The target, a bacterial transcriptional regulator of the ArsR family: MNDFSQQFHAISDEKRQQILAHLEEKPRCVNEIVDLFQLSQSAVSKHLSVLKNAGLVEGNRSGQNVIYSLNHETLRCCCREFFQKFQCCNKLFSGKRSETL

The starting binder, a 126-residue nanobody: QVQLQESGGGLVMTGGSLRLSCAVSGRTLSLVLVAWFRQAPGKEREFVSGMIWATGNTYSADSVKDRFTISRDKTKNTVYLQMNSLKPEDTAVYYCAAATDVDIKRRFLAEAYKYWGQGTQVTVSS

In silico complex, binder last:
Amino acid sequence: MNDFSQQFHAISDEKRQQILAHLEEKPRCVNEIVDLFQLSQSAVSKHLSVLKNAGLVEGNRSGQNVIYSLNHETLRCCCREFFQKFQCCNKLFSGKRSETL
Amino acid sequence: QVQLQESGGGLVMTGGSLRLSCAVSGRTLSLVLVAWFRQAPGKEREFVSGMIWATGNTYSADSVKDRFTISRDKTKNTVYLQMNSLKPEDTAVYYCAAATDVDIKRRFLAEAYKYWGQGTQVTVSS
């Protein structure tokens, strides 16, 4: 993947950044996310749509609800593939970066 | 993890004002609620004023809503409690508290808040 514009657009919004952080903790349905933000269900669903279209979250039906989860691999790969093109940043993503500062 | 550090307490005369500060650090993207609680000698810890982190919307106990204002500076990750028209019954230890992974309907309950500061003393004298 060499075009990251959709992913960066998706993560540029503060509320979407917060949604991703909560989904990193555990998968959640729309109503659980609404309960965290005091936003309307339609606003939350719109944010999730943007994240899903960017591949950053996945929705899986469970009974009457869709359960959203963070796509950890998409998030990790987007950051690694883009930022490691820059010498100032590429050391942050290497497995060898566990070498102590 | 979220860490909280209060400051700004002290001695003030009846009718005076104080501003408390709470520096919030750690995994702040996971914050749901940040609130002030207080505990007077011999009493249970009680809710004072709080903020829903995602929206900045505030909520306050009826006893203080005309006198106390919660606010924040997002660039410093600092929450403030401006206390005006202080009365002797406002004398207490004031705690900053934060919650992650909680239903905002529980925002008035101390047990909904997982992270607590060490508290700052406010004393209002006659």

The site in question took in the target's helical residues Glu14, Lys15, Gln17, Gln18, Ala21, His22, Glu24, Glu25, Asp35, Leu36 and Phe37, along with Gln38 and Leu39 in a loop. Numbering runs straight along each chain, with no antibody scheme applied. Every structure and binding outcome here was computed, and none was measured. The starting nanobody could not be placed reliably on the target, so its residues had no known partners.

Round 1 put aspartate in place of the binder's Ser30 in CDR1, with asparagine in place of Asp103 and phenylalanine in place of Ile104 in CDR3. The result was a poorer predicted binder, and the starting design remained the current lead. The variant had no dependable pose either, so there were no contacts to explain the drop.

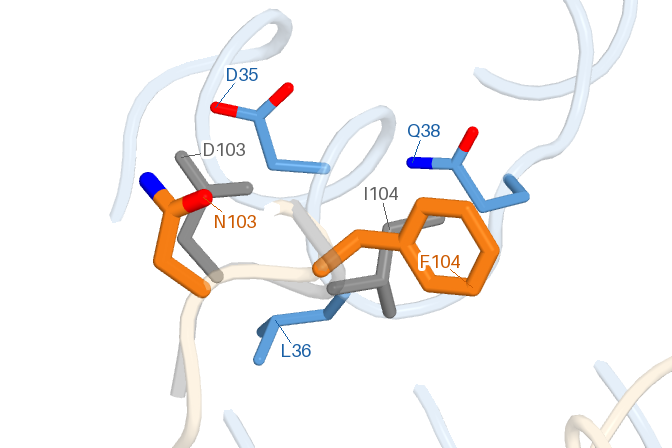
Phenylalanine in place of Ile104 and asparagine in place of Asp103, with target Asp35, Leu36 and Gln38; old side chains are gray, new ones orange and target residues blue. Each close-up shows one of several predicted models, with close polar atoms joined by dashes; the description keeps to bonds found in a majority of the models.

Round 2 was a single swap, arginine in place of Val102 in CDR3. This too gave a poorer predicted binder with an uncertain placement. The loss belonged to trading a small hydrophobic side chain for a long, charged one, though no contact showed why.

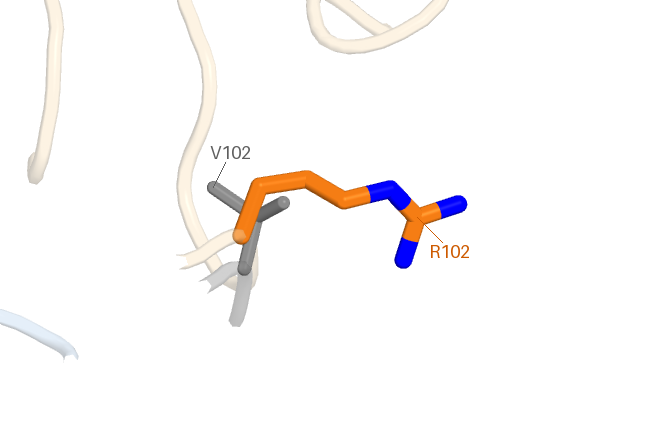
Arginine in place of Val102, with no target residue near enough to draw.

In round 3, lysine went in place of Ser30 and leucine in place of Ile52 in CDR2. The pair made a poorer predicted binder. With the pose unresolved, the added charge could not be judged apart from the change in branching.

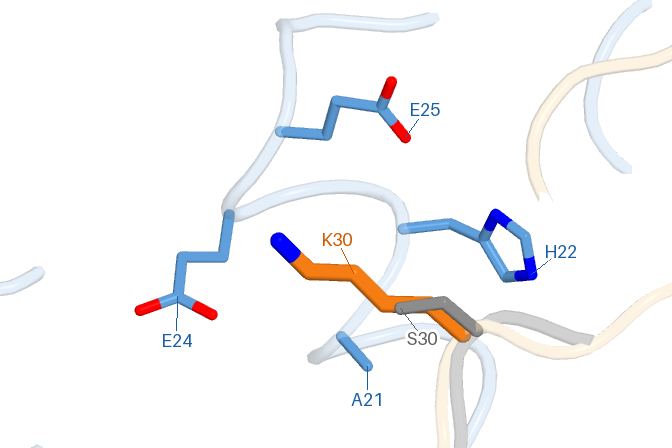
Lysine in place of Ser30, shown with target Ala21, His22, Glu24 and Glu25.

Round 4 again used lysine in place of Ser30, now with lysine in place of Arg27 in CDR1 and histidine in place of Ile52. Predicted binding was poorer than the current lead's. Although the site carries several acidic residues, a more positive CDR1 did not settle the pose in this combination.

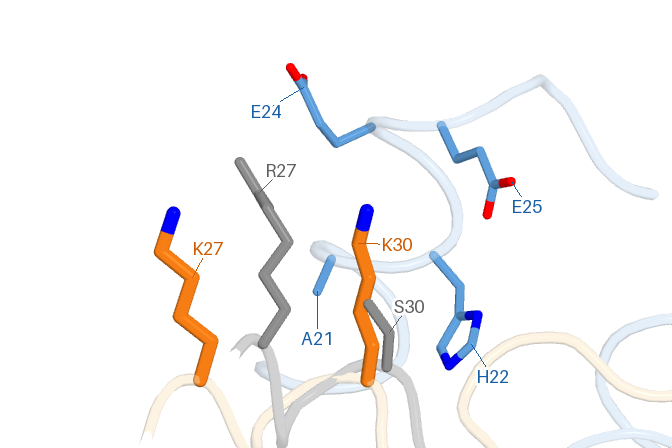
Lysines in place of Ser30 and Arg27, with target Ala21, His22, Glu24 and Glu25.

Round 5 changed two CDR1 neighbours, with glycine in place of Ser30 and lysine in place of Leu31. Out came a poorer predicted binder, again without a reliable placement. Glycine loosens a backbone and lysine adds charge, but neither effect could be tied to the result.

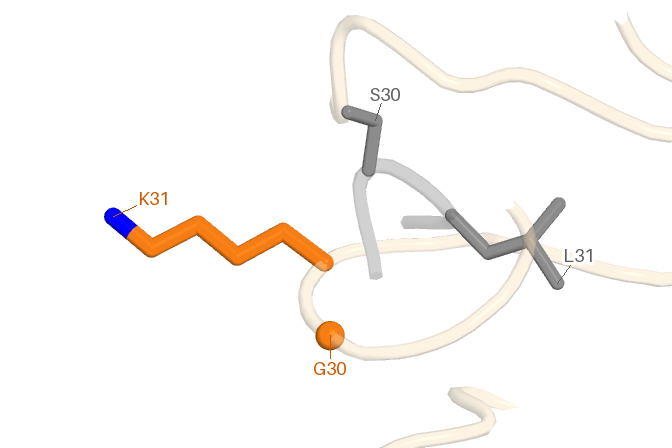
Glycine in place of Ser30 and lysine in place of Leu31, with the old binder overlaid on the new pose and no target residue in drawing range.

Round 6 paired glycine in place of Ser30 with leucine in place of Ile104. The variant was a poorer predicted binder. The CDR3 swap was chemically mild, but without a trustworthy interface that was no basis for blaming the glycine.

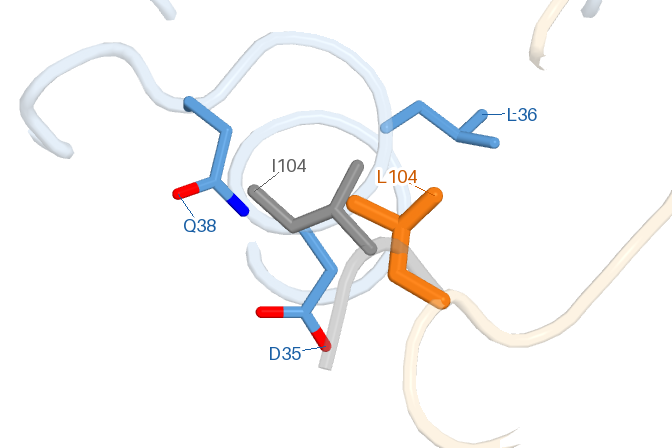
Leucine in place of Ile104, shown with target Asp35, Leu36 and Gln38.

For round 7, the swaps were threonine in place of Ser30 and tryptophan in place of Leu31. They yielded a poorer predicted binder. This extra bulk in CDR1 left the nanobody's position on the target as uncertain as before.

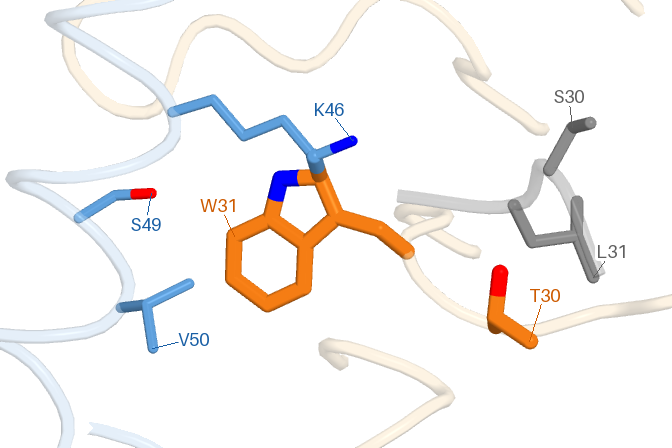
Threonine in place of Ser30 and tryptophan in place of Leu31, with target Lys46, Ser49 and Val50 and the old binder overlaid on the new pose.

Round 8 combined arginine in place of Leu29 in CDR1 with aspartate in place of Thr55 and tyrosine in place of Asn57 in CDR2. The current lead stayed, as this was a poorer predicted binder. No firm pose emerged to separate the effects of the new charges and the aromatic ring.

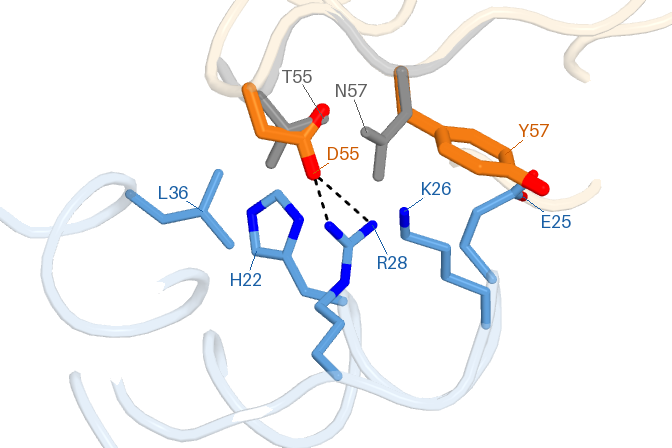
Aspartate in place of Thr55 and tyrosine in place of Asn57, with target His22, Glu25, Lys26, Arg28 and Leu36 and the old binder overlaid on the new pose.

Round 9 brought isoleucine in place of Val32 in CDR1 and tyrosine in place of Ile52. As a predicted binder it was about level with the current lead, and neither swap was kept. The placement stayed doubtful, so the two could have been individually neutral or could have cancelled out.

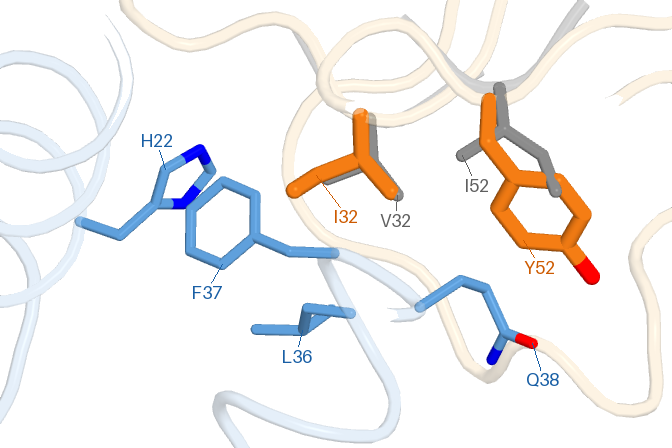
Isoleucine in place of Val32 and tyrosine in place of Ile52, with target His22, Leu36, Phe37 and Gln38.

In round 10, serine went in place of Ala54 in CDR2 and threonine in place of Asp101 in CDR3. A poorer predicted binder resulted. Both swaps introduced a hydroxyl, but the modelled complex was too uncertain to say what either one met.

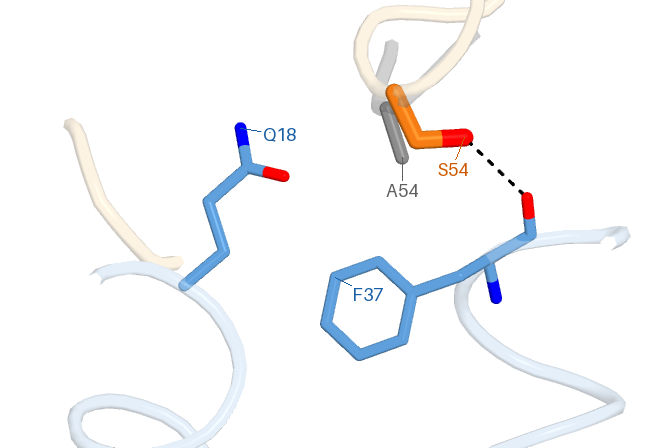
Serine in place of Ala54, shown with target Gln18 and Phe37.

Round 11 put tyrosine in place of Asp101 and glutamate in place of Asp103, removing one CDR3 acid and lengthening another. This made for a poorer predicted binder, with no dependable contacts to account for it.

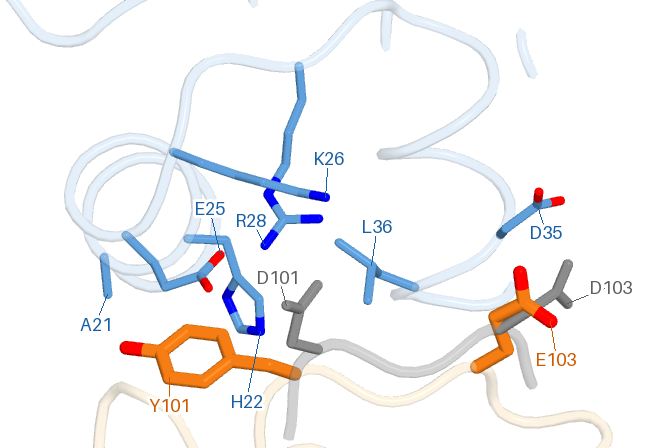
Tyrosine in place of Asp101 and glutamate in place of Asp103, with target residues including His22, Glu25, Asp35 and Leu36.

Round 12 tried histidine in place of Leu29 and serine in place of Trp53 in CDR2. The design was a poorer predicted binder and also lacked a settled pose. Giving up hydrophobic surface might have hurt either docking or the loops' own packing, but that was only a guess.

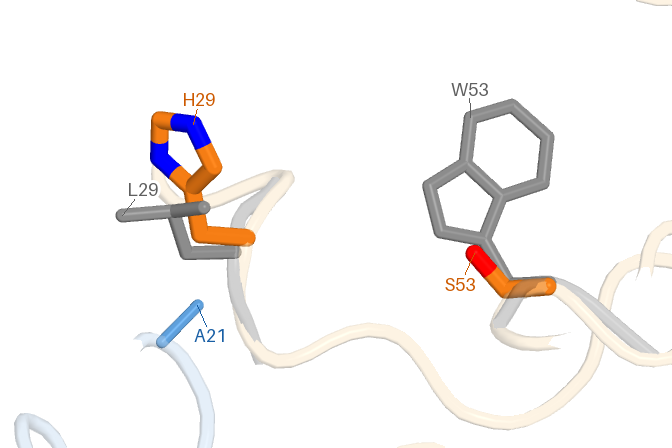
Histidine in place of Leu29 and serine in place of Trp53, with target Ala21 and the old binder overlaid on the new pose.

Round 13 used leucine in place of Ser30 and tyrosine in place of Ile52, two residues that still had no established partners. This was a far better predicted binder, and it became the current lead with both swaps carried forward.

The complex now had a credible pose. Leu30 lay against the target's Ala21, His22 and Glu25, and its backbone hydrogen-bonded to His22, while Tyr52 rested on the target's Gln38. Leucine plausibly suited its spot because an alanine methyl, a histidine ring and the carbon stem of a glutamate can together offer a largely nonpolar surface. Tyr52 had brought no gain in round 9, which pointed toward the leucine, but it had a different companion there and neither swap was tested alone.

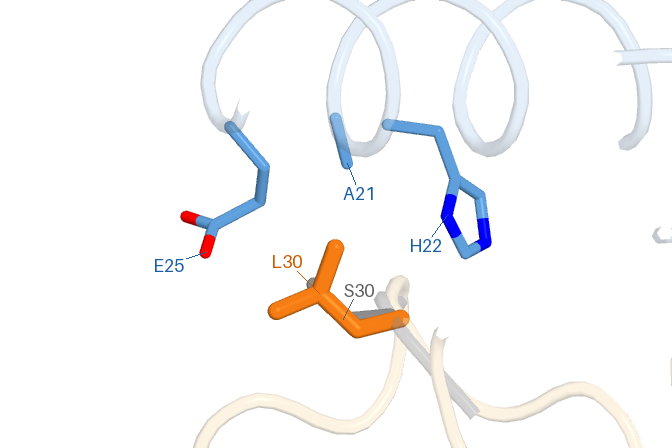
Leucine in place of Ser30, shown with target Ala21, His22 and Glu25.

Round 14 put arginine in place of Leu30, the residue that sat on the target's Ala21, His22 and Glu25 and made the backbone hydrogen bond to His22. The single swap produced a far poorer predicted binder and was discarded.

Arg30 kept the same partners and the backbone bond, so the visible damage lay around it. The binder's Arg27 lost its salt bridges to the target's Glu24 and Glu25, and its Thr55 lost a hydrogen bond to Gln38. The binder's Asp101 also ended up near the target's Glu25, negative against negative. Arginine looks like a natural match for a nearby glutamate, but here its length and charge probably disturbed a pairing that Arg27 already provided.

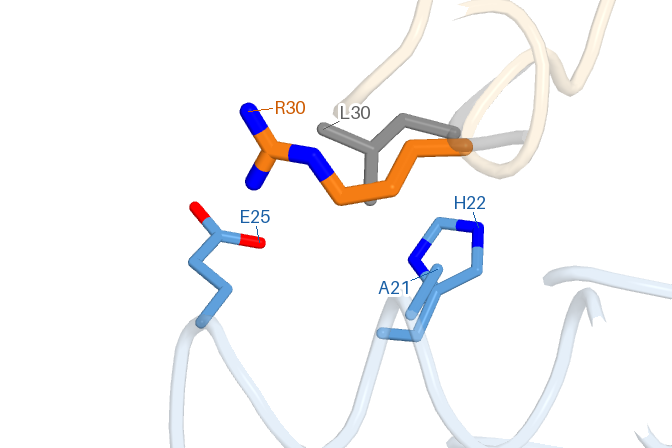
Arginine in place of Leu30, shown with target Ala21, His22 and Glu25.

Round 15 made three swaps: valine in place of Tyr52, methionine in place of Val102 and tryptophan in place of Ile104. Tyr52 had rested on the target's Gln38, and Val102 had only grazed Asp35 and Leu36. Ile104 had touched Leu36 and Gln38, with a hydrogen bond between its backbone and that of Asp35. The trio gave a better predicted binder and passed into the current lead.

Val52 still reached the target's Gln38, so that contact did not need a ring. Met102 settled against Asp35, Leu36 and Gln38, while Trp104 lay on Gln38 without the isoleucine's other contacts. The binder's Ala54 gained a backbone hydrogen bond to the target's Lys15, whereas Thr55 and Asn57 let go of Gln38. Larger CDR3 side chains and a smaller one in CDR2 may have fitted better around that glutamine, though no single swap could take the credit.

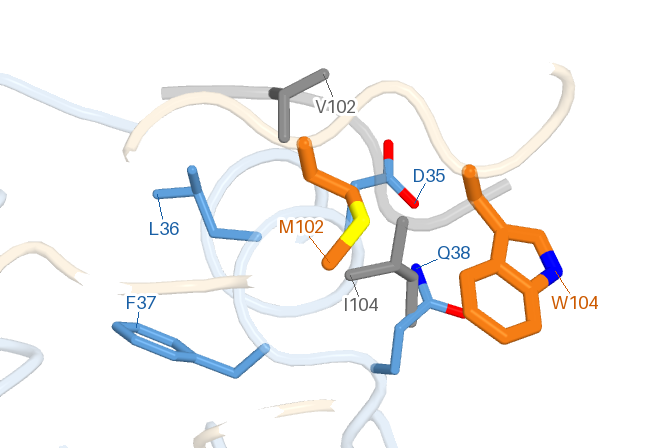
Tryptophan in place of Ile104 and methionine in place of Val102, with target Asp35, Leu36, Phe37 and Gln38.

Round 16 put alanine in place of Leu33, a CDR1 residue with no consistent target contact. The outcome was a better predicted binder, which took over as the current lead.

Ala33 had no steady partner on the target either, but other binder residues shifted. Val32 now met the target's Phe37, Ala54 picked up Leu39, and Trp104 hydrogen-bonded to the backbone of Asp35. In exchange, Ala54 gave up its bond to Lys15, and Met102 came away from Asp35 and Leu36. The benefit was presumably indirect, with the smaller side chain leaving the loops room to settle onto the target's hydrophobic residues.

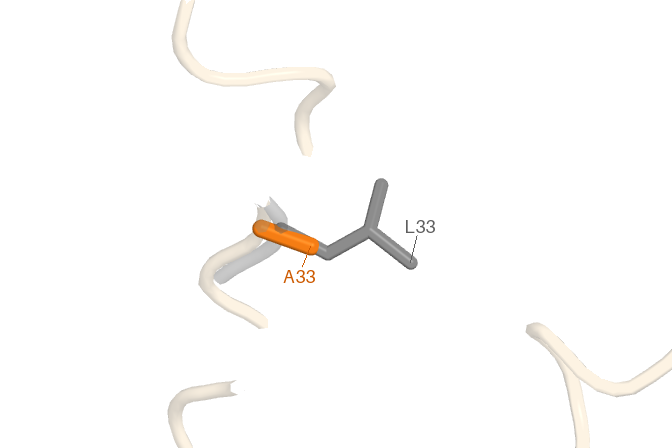
Alanine in place of Leu33, with no target residue close enough to draw.

Round 17 combined proline in place of Leu29, which had leaned on the target's Gln17, with glycine in place of Ala54, which had touched Phe37 and Leu39. The design came out a far poorer predicted binder, leaving the current lead unchanged.

Pro29 only brushed the target's Gln17, Gln18, Ala21 and His22. Gly54 lost the hydrophobic contacts and made a backbone hydrogen bond to Lys15, and the binder's Leu31 gained a backbone bond to Gln18. Those bonds apparently could not make up for the lost packing. Proline also restricts a backbone while glycine frees it, so altered loop shapes may have contributed, and the two swaps could not be separated.

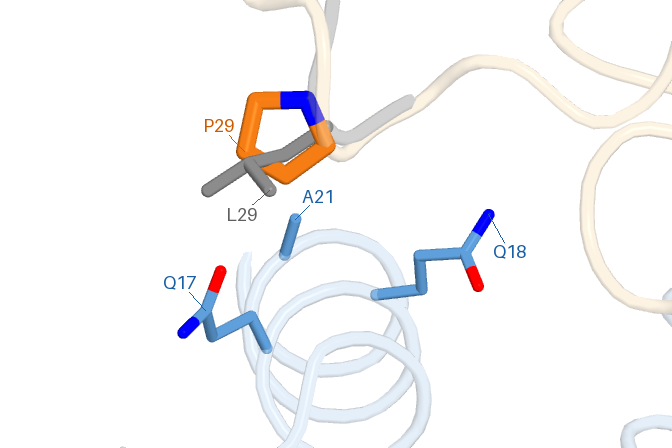
Proline in place of Leu29, shown with target Gln17, Gln18 and Ala21.

Round 18 put glutamine in place of Leu30, which still covered the target's Ala21, His22 and Glu25 and held its backbone bond to His22. That yielded a far poorer predicted binder, and the leucine stayed.

Gln30 kept the backbone bond and the Ala21 contact but no longer packed against His22 or Glu25. The binder's Arg27 again lost its salt bridge to Glu25. Since glutamine is neutral and close to leucine in size, arginine's charge and length were unlikely to be the whole story in round 14. A compact nonpolar side chain that also keeps Arg27 positioned seemed the best explanation. It was consistent with the earlier aspartate, lysine, glycine and threonine variants too, although those all carried other swaps.

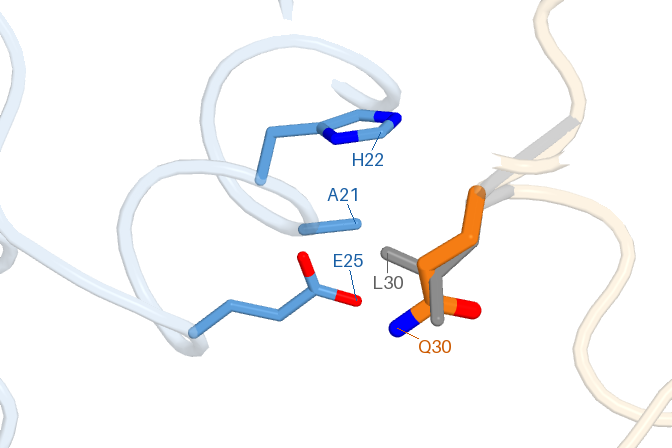
Glutamine in place of Leu30, shown with target Ala21, His22 and Glu25.

The best design overall came from round 16. It carried Leu30, Ala33, Val52, Met102 and Trp104, and was a far better predicted binder than the start, with a confidently modelled interface.

Its sequence: QVQLQESGGGLVMTGGSLRLSCAVSGRTLLLVAVAWFRQAPGKEREFVSGMVWATGNTYSADSVKDRFTISRDKTKNTVYLQMNSLKPEDTAVYYCAAATDMDWKRRFLAEAYKYWGQGTQVTVSS

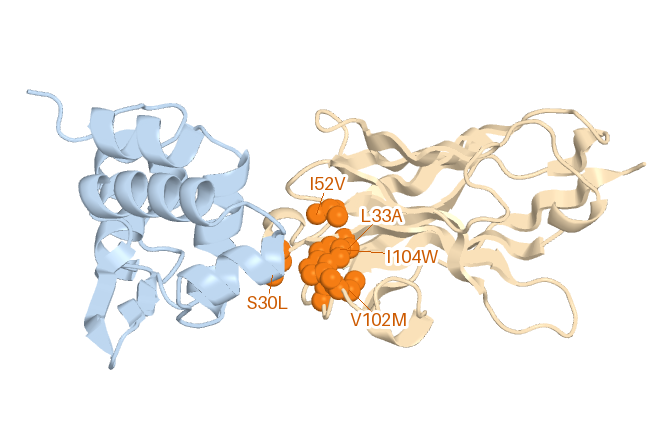
The whole final complex, with the target pale blue, the binder pale orange and side chains that differ from the start as orange spheres.

For this target, the predictions most clearly favored a compact hydrophobic side chain at binder position 30, with leucine covering the target's Ala21, His22 and Glu25. Charge pairing came from other binder positions: Arg27 with the target's Glu24 and Glu25, and the framework's Arg72 and Lys74, which were never varied, with Glu14.

The rest of the modelled interface relied mostly on nonpolar binder residues. Leu29 lay on the target's Gln17, Val32 on Leu36 and Phe37, Ala54 on Phe37 and Leu39, and Val52 on Gln38. Trp104 supplied a large ring against Gln38 and hydrogen bonding to the backbone of Asp35 and Leu36. Behind these contacts, the predictions preferred a small alanine at binder position 33. Met102 had arrived in company and was not among the main final contacts, so its own value remained uncertain.

The predictions argued against arginine or glutamine at position 30, against combining proline at 29 with glycine at 54, and, in the starting design at least, against arginine at 102. They favored keeping the hydrophobic packing and the Arg27 salt bridges intact, even where a swap offered a new hydrogen bond or a seemingly complementary charge.